The starting design is a 70-residue minibinder modelled against the endosomal/vacuolar adapter protein YPT35 from leotiomyceta.

Target: GAGAYVVWRCAVGLLGSGAGGAEVEMAKRYSEFDALHIALVRAFPHAVAMIPALPRKSLVSRFRPHFLESRRAGLQHFLSCVLLNPEFAASPILKDFVFS

Starting design: QISLAEAAGKGLLQPTEDIIVKVGPPDAIPDDENYMTMEELEELLQAFRDANYNVEYDSEKRVYRIRPKQ

Folding the sequences together gives this model.
């Protein structure tokens, strides 16, 4: 039936490019972040220490504001760290995640 | 255009994330814990308003955008 679902809007802007700089926007579900994390761990086992853990899963708290805001912040931290690592950012894994 | 690797190496990326709730037709049900009924949606939206968040509806995209007040 009809329903709704939470997505996390991410906008990745390139500093220093002014009005002509590309801002890449995407909307991803938590499960898509989970898949990204798994793919990075598989592709870069030597660099696992550079990959932050994802925020925890919870069925009990899943729609509570404190849980969703905490998850938003954790996903932002995860994505920031991964995008700021040049090896991960150059990978097809990250390119596919950001540009699809 | 600057590649992601070049931008990351220069510290130029500033990712942002908003909480969005998409209101879907029958095929908008994705897969997991984040799916909710319309009754649960109403409860979620009210909880965010009670917690002093801005909750704005975009009728063209059929999404709620939830942001903390400044």

The binder's first strand pairs with the target strand running from Y5 to A11. Its first helix rests near target L84, A90 and F99, and its second covers target F63, P65 and L68. All structures and binding effects here are computed predictions, not measurements.

## Position 36

Problem: Does M36F reduce the binder's hold on the target?

Solution: Yes, the predicted hold is reduced. This loop residue keeps its backbone bond to target A4 and its contact with F63, but trades packing against A4 and Y5 for V6 and R62. Flexible methionine may fit better than a rigid ring.

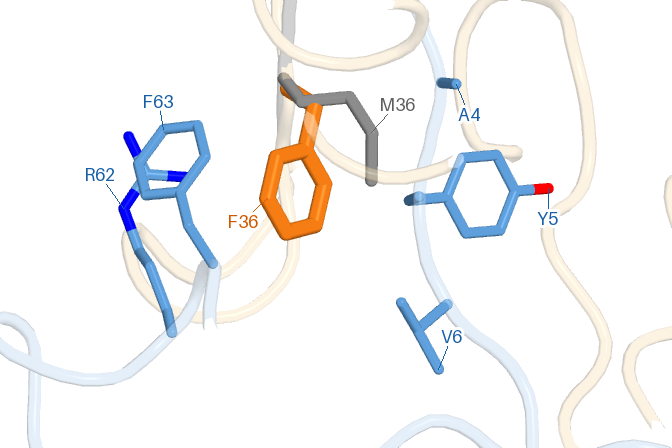
M36F near target A4, Y5 and F63, with the old side chain gray, the new one orange and the target blue. The close-ups each come from a single predicted structure, whose polar contacts are dashed; the text goes by what most predictions agree on, which may be fewer bonds.

## Position 4

Problem: L4F: good idea or bad idea for binding?

Solution: Neither, really; predicted binding holds about steady. In the first helix, phenylalanine still meets target V98 and F99, exchanging A89 and K95 for L83. Either hydrophobic side chain seems acceptable.

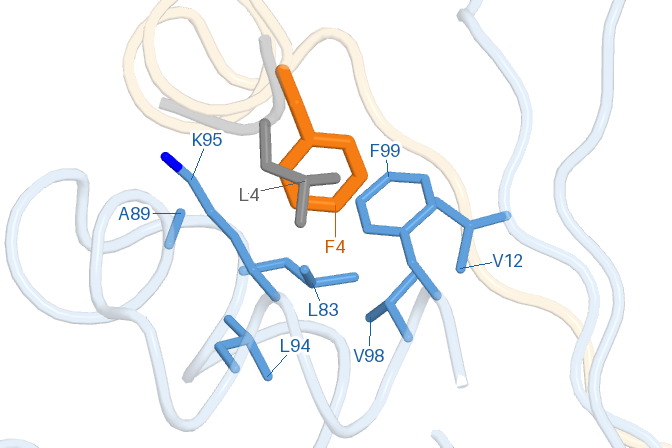
L4F beside target L83, V98 and F99.

## Position 22

Problem: What consequence does K22Y have for binding?

Solution: Predicted binding becomes weaker. This strand residue still pairs with and lies against target Y5, but loses V7. Lysine's long, flexible chain may span the two more easily.

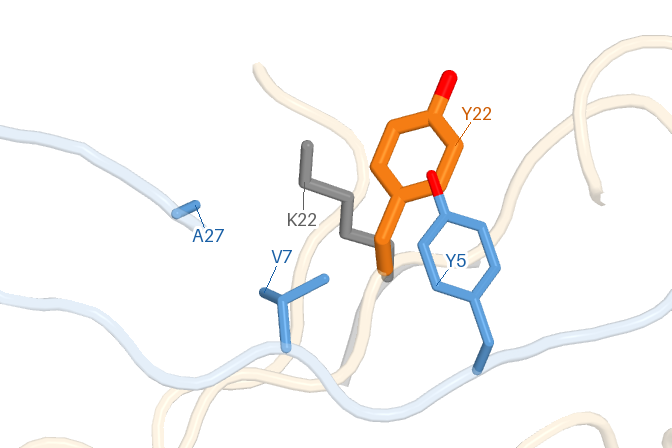
K22Y beside target Y5 and V7.

## Position 13

Problem: Is the L13N mutant better, worse or a tie?

Solution: A tie, by prediction. At the start of the strand, a hydrogen bond to target S80 replaces hydrophobic contact with V12 and L83, perhaps an even trade.

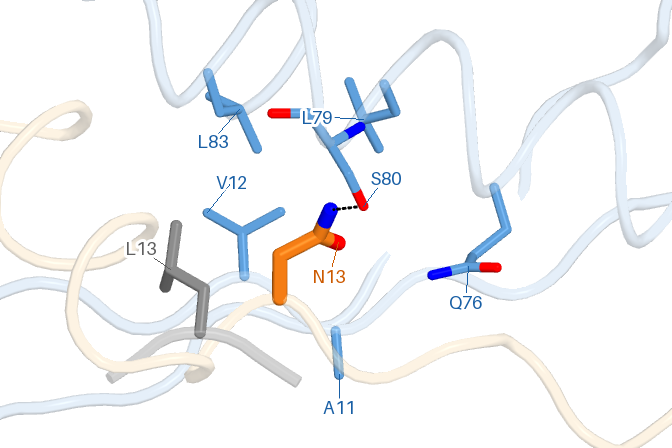
L13N near target V12, S80 and L83, with the old binder laid onto the new pose.

## Position 17

Problem: Does E17Q loosen the hold?

Solution: No, the modelled hold is much the same. Glutamate lies against target C10, L75 and Q76, while glutamine hydrogen-bonds to R9 instead. The negative charge appears dispensable at this strand position.

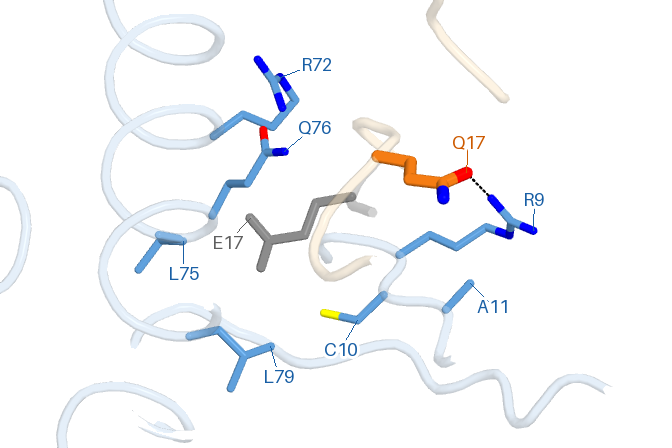
E17Q among target R9, C10, L75 and Q76.

## Position 19

Problem: Is I19E a good idea for binding?

Solution: A bad idea; predicted binding drops sharply. Isoleucine reaches from the strand to target W8, L68 and R72. Glutamate loses these contacts and sits near target E69, so lost hydrophobic packing and charge repulsion probably both contribute.

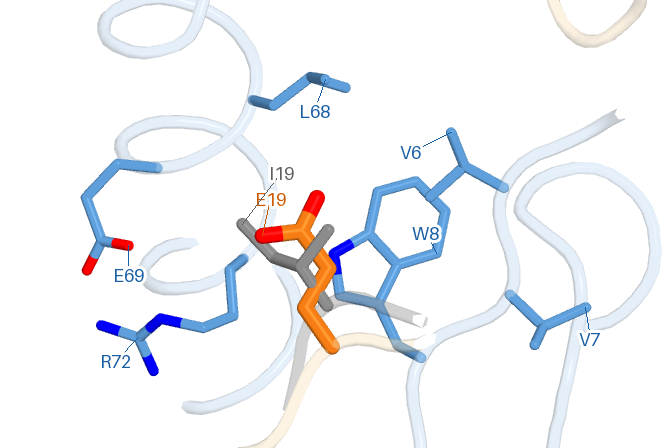
I19E near target W8, L68, E69 and R72.

## Positions 19, 20 and 40

Problem: What does I19L+I20F+E40G do to binding?

Solution: It weakens in the model. On the strand, binder L19 trades target R72 for V6, and binder F20 loses its packing against target V7. In the second helix, glycine gives up the salt bridge to target R62. No single swap can be blamed.

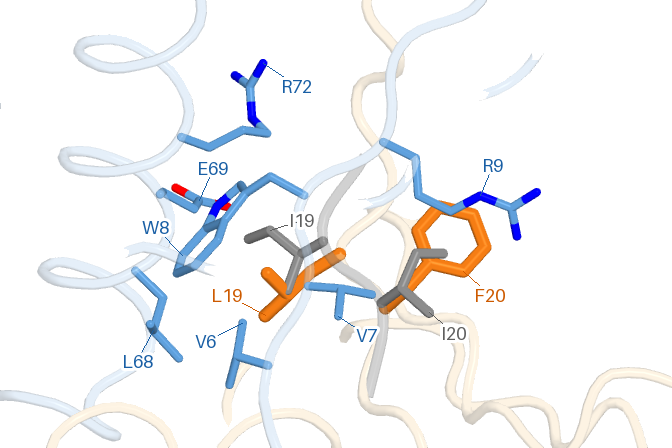
I19L+I20F beside target V6, V7, W8 and R72.

## Position 48

Problem: Better, worse or a tie for F48R?

Solution: Far worse, by prediction. Phenylalanine in the second helix covers target P65 and L68, a nonpolar patch that likely suits a charge poorly. The mutant cannot be placed reliably, so its contacts are unknown.

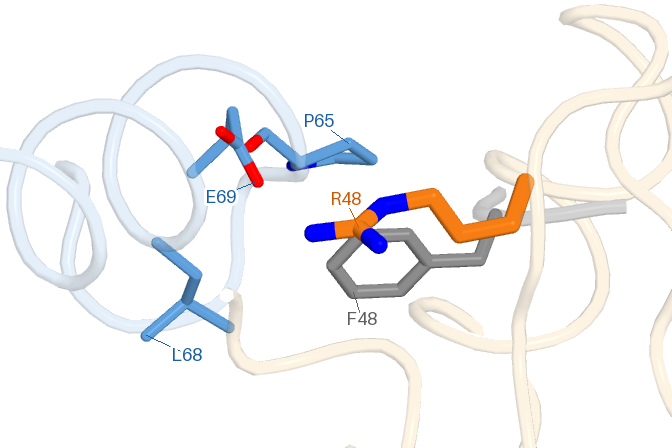
F48R near target P65 and L68, with the mutant laid onto the earlier design's pose.

## Position 15

Problem: Does P15I reduce the hold?

Solution: No, the predicted hold becomes firmer. Isoleucine stays against target S80 and adds V12 and L79, though proline's backbone bond to Q76 goes. Neighboring binder Q14 gains backbone pairing with target G13. Isoleucine favors strands, so it plausibly helps both pairing and packing. This mutant becomes the incumbent.

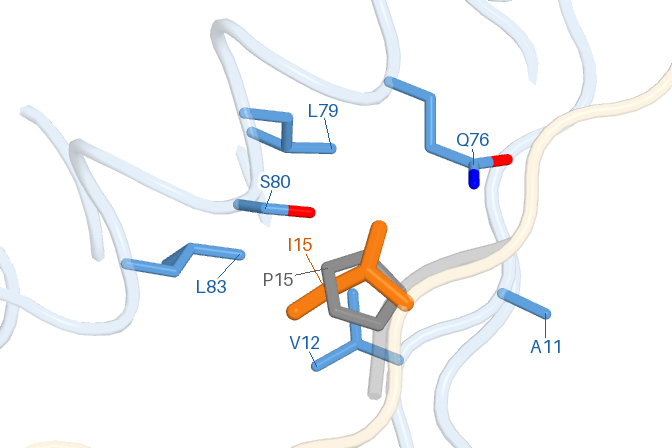
P15I beside target V12, L79 and S80.

## Position 25

Problem: P25D: good or bad for binding?

Solution: Neither; computed binding stays about level with the incumbent. Proline in this loop only grazes target Y5, and aspartate merely brushes that residue and G1 to G3, so little seems at stake.

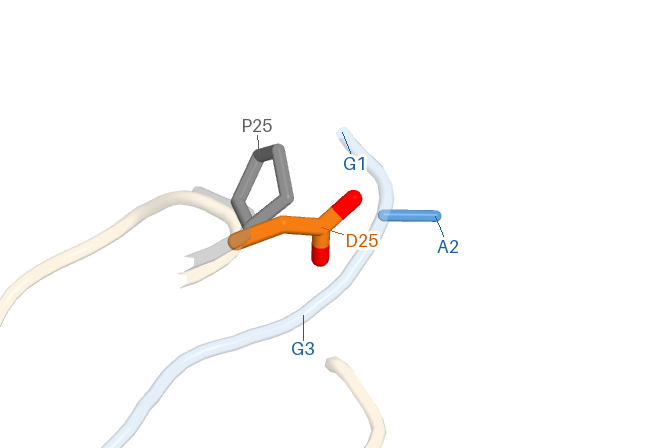
P25D near target G1, A2 and G3.

## Positions 14, 21 and 34

Problem: How does Q14E+V21E+N34D affect binding?

Solution: Predicted binding weakens. The pose shifts, and binder residue 14 pairs with target A11 instead of G13. Binder E21, like valine, makes only glancing contact, while loop residue D34 bonds to the backbone of target V6 and Y30. Altered strand pairing may be the cost, but the swaps cannot be separated.

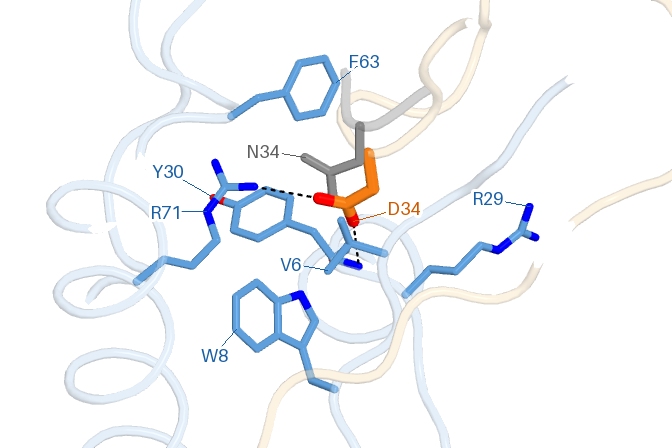
N34D near target V6 and Y30.

## Positions 17, 18 and 36

Problem: Is E17Y+D18N+M36V better, worse or a tie?

Solution: Far worse in the model. Binder Y17 leaves target L75 for L79 and S80, both of which binder I15 loses. Binder N18 adds a hydrogen bond to target R9, and binder V36 no longer reaches target Y5. The bulky ring may displace I15, though no swap is tested alone.

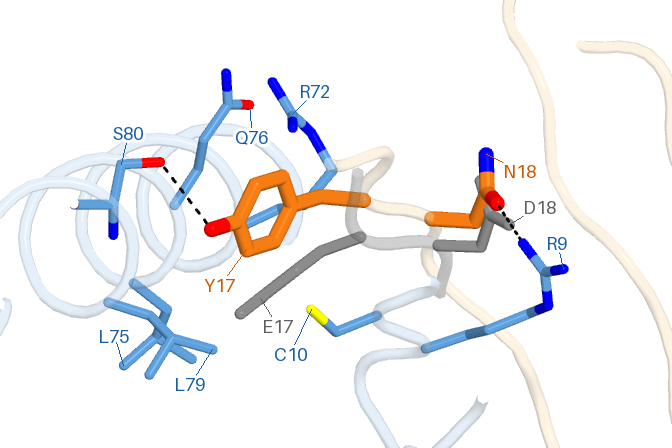
E17Y+D18N among target R9, L75, L79 and S80.

## Positions 9, 17 and 18

Problem: Does G9A+E17L+D18E loosen the hold?

Solution: No, the modelled hold tightens. In the first helix, binder A9 settles against target P86. Binder L17 keeps glutamate's contacts with target C10, L75 and Q76 without bringing a charge to that largely nonpolar spot. Binder E18, longer than aspartate, forms a salt bridge with target R9. Any of these could help, and all three enter the incumbent.

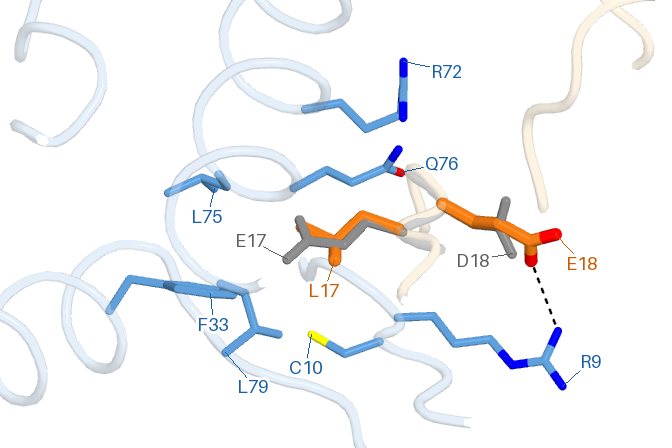
E17L+D18E among target R9, C10, L75 and Q76.

## Positions 5, 21 and 40

Problem: A5F+V21F+E40W: good idea or bad idea?

Solution: Neither, really; predicted binding holds about steady. Binder F5 adds target P86 to its contact with A90, binder F21 gains target V6 and L68, and binder W40 rests on target F63 as glutamate does. The contacts do not explain why the extra packing brings no gain.

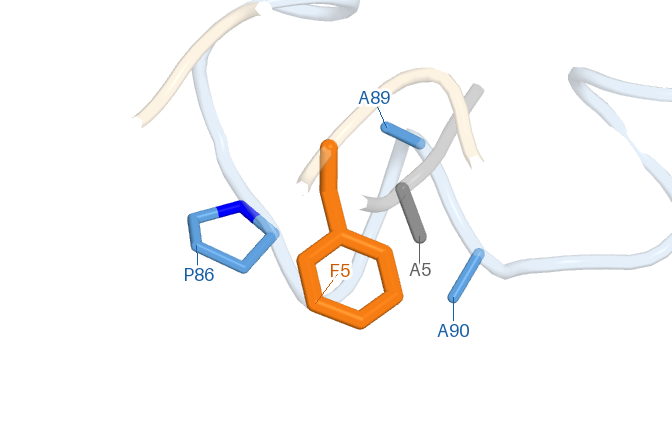
A5F beside target P86, A89 and A90.

## Position 9

Problem: What consequence does A9G have for binding?

Solution: Essentially none is predicted, although glycine only skims target P86. Alanine's methyl thus seems to add little, pointing to E17L, D18E or both as the source of the earlier gain. The incumbent keeps alanine.

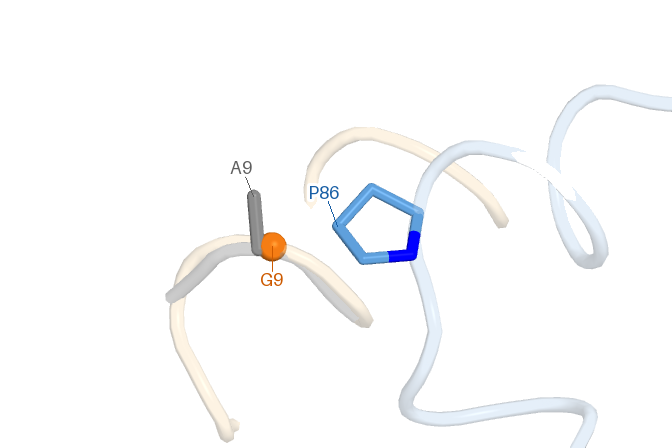
A9G beside target P86.

## Positions 12, 17 and 48

Problem: Better, worse or a tie for L12V+L17D+F48E?

Solution: Far worse, by prediction. In the loop, binder V12 keeps its backbone bond to target L15 and adds packing there. Binder D17 gains a salt bridge to target R72 but loses L75, and binder E48 loses target L68. Charges replacing two hydrophobic side chains are the likely cause, in unknown shares.

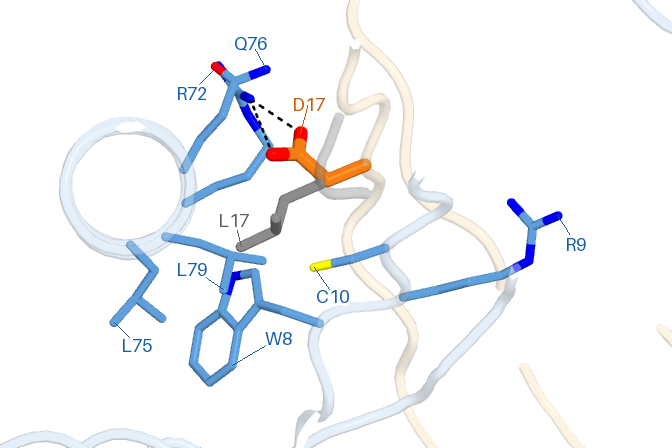
L17D among target C10, R72, L75 and Q76.

## What the target wants

The best design is the starting one with G9A+P15I+E17L+D18E, and it is predicted to bind far better than the start.

Final design: QISLAEAAAKGLLQITLEIIVKVGPPDAIPDDENYMTMEELEELLQAFRDANYNVEYDSEKRVYRIRPKQ

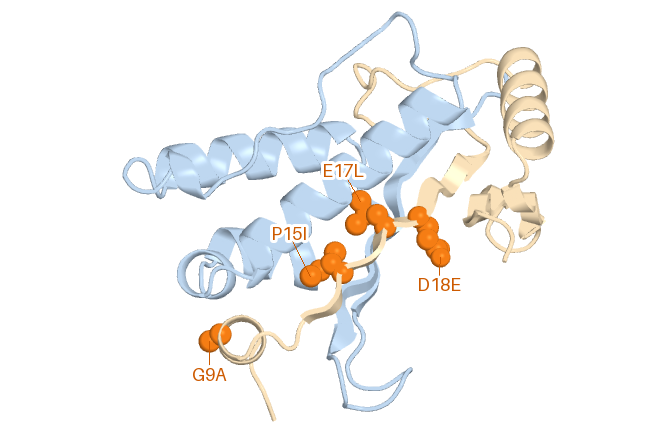
The whole final complex, with the target pale blue, the binder pale orange and side chains that differ from the start as orange spheres.

The predictions favor a binder strand paired along target Y5 to G13, with hydrophobic side chains facing the neighboring helix. The clearest cases are binder I15 against target V12 and L79, and binder I19 against target W8 and L68. Binder L17 near target L75 and binder E18 bridging to target R9 are supported as a pair. Beyond the strand, the predictions favor binder F48 over target P65 and L68, and they prefer flexible K22 and M36 to the aromatic replacements tried.

Binder positions 4, 9, 13 and 25 tolerate the swaps tested. The main thing to avoid is a charge at binder 19 or 48. Tyrosine or aspartate at 17 is also suspect, though each appears only alongside other swaps.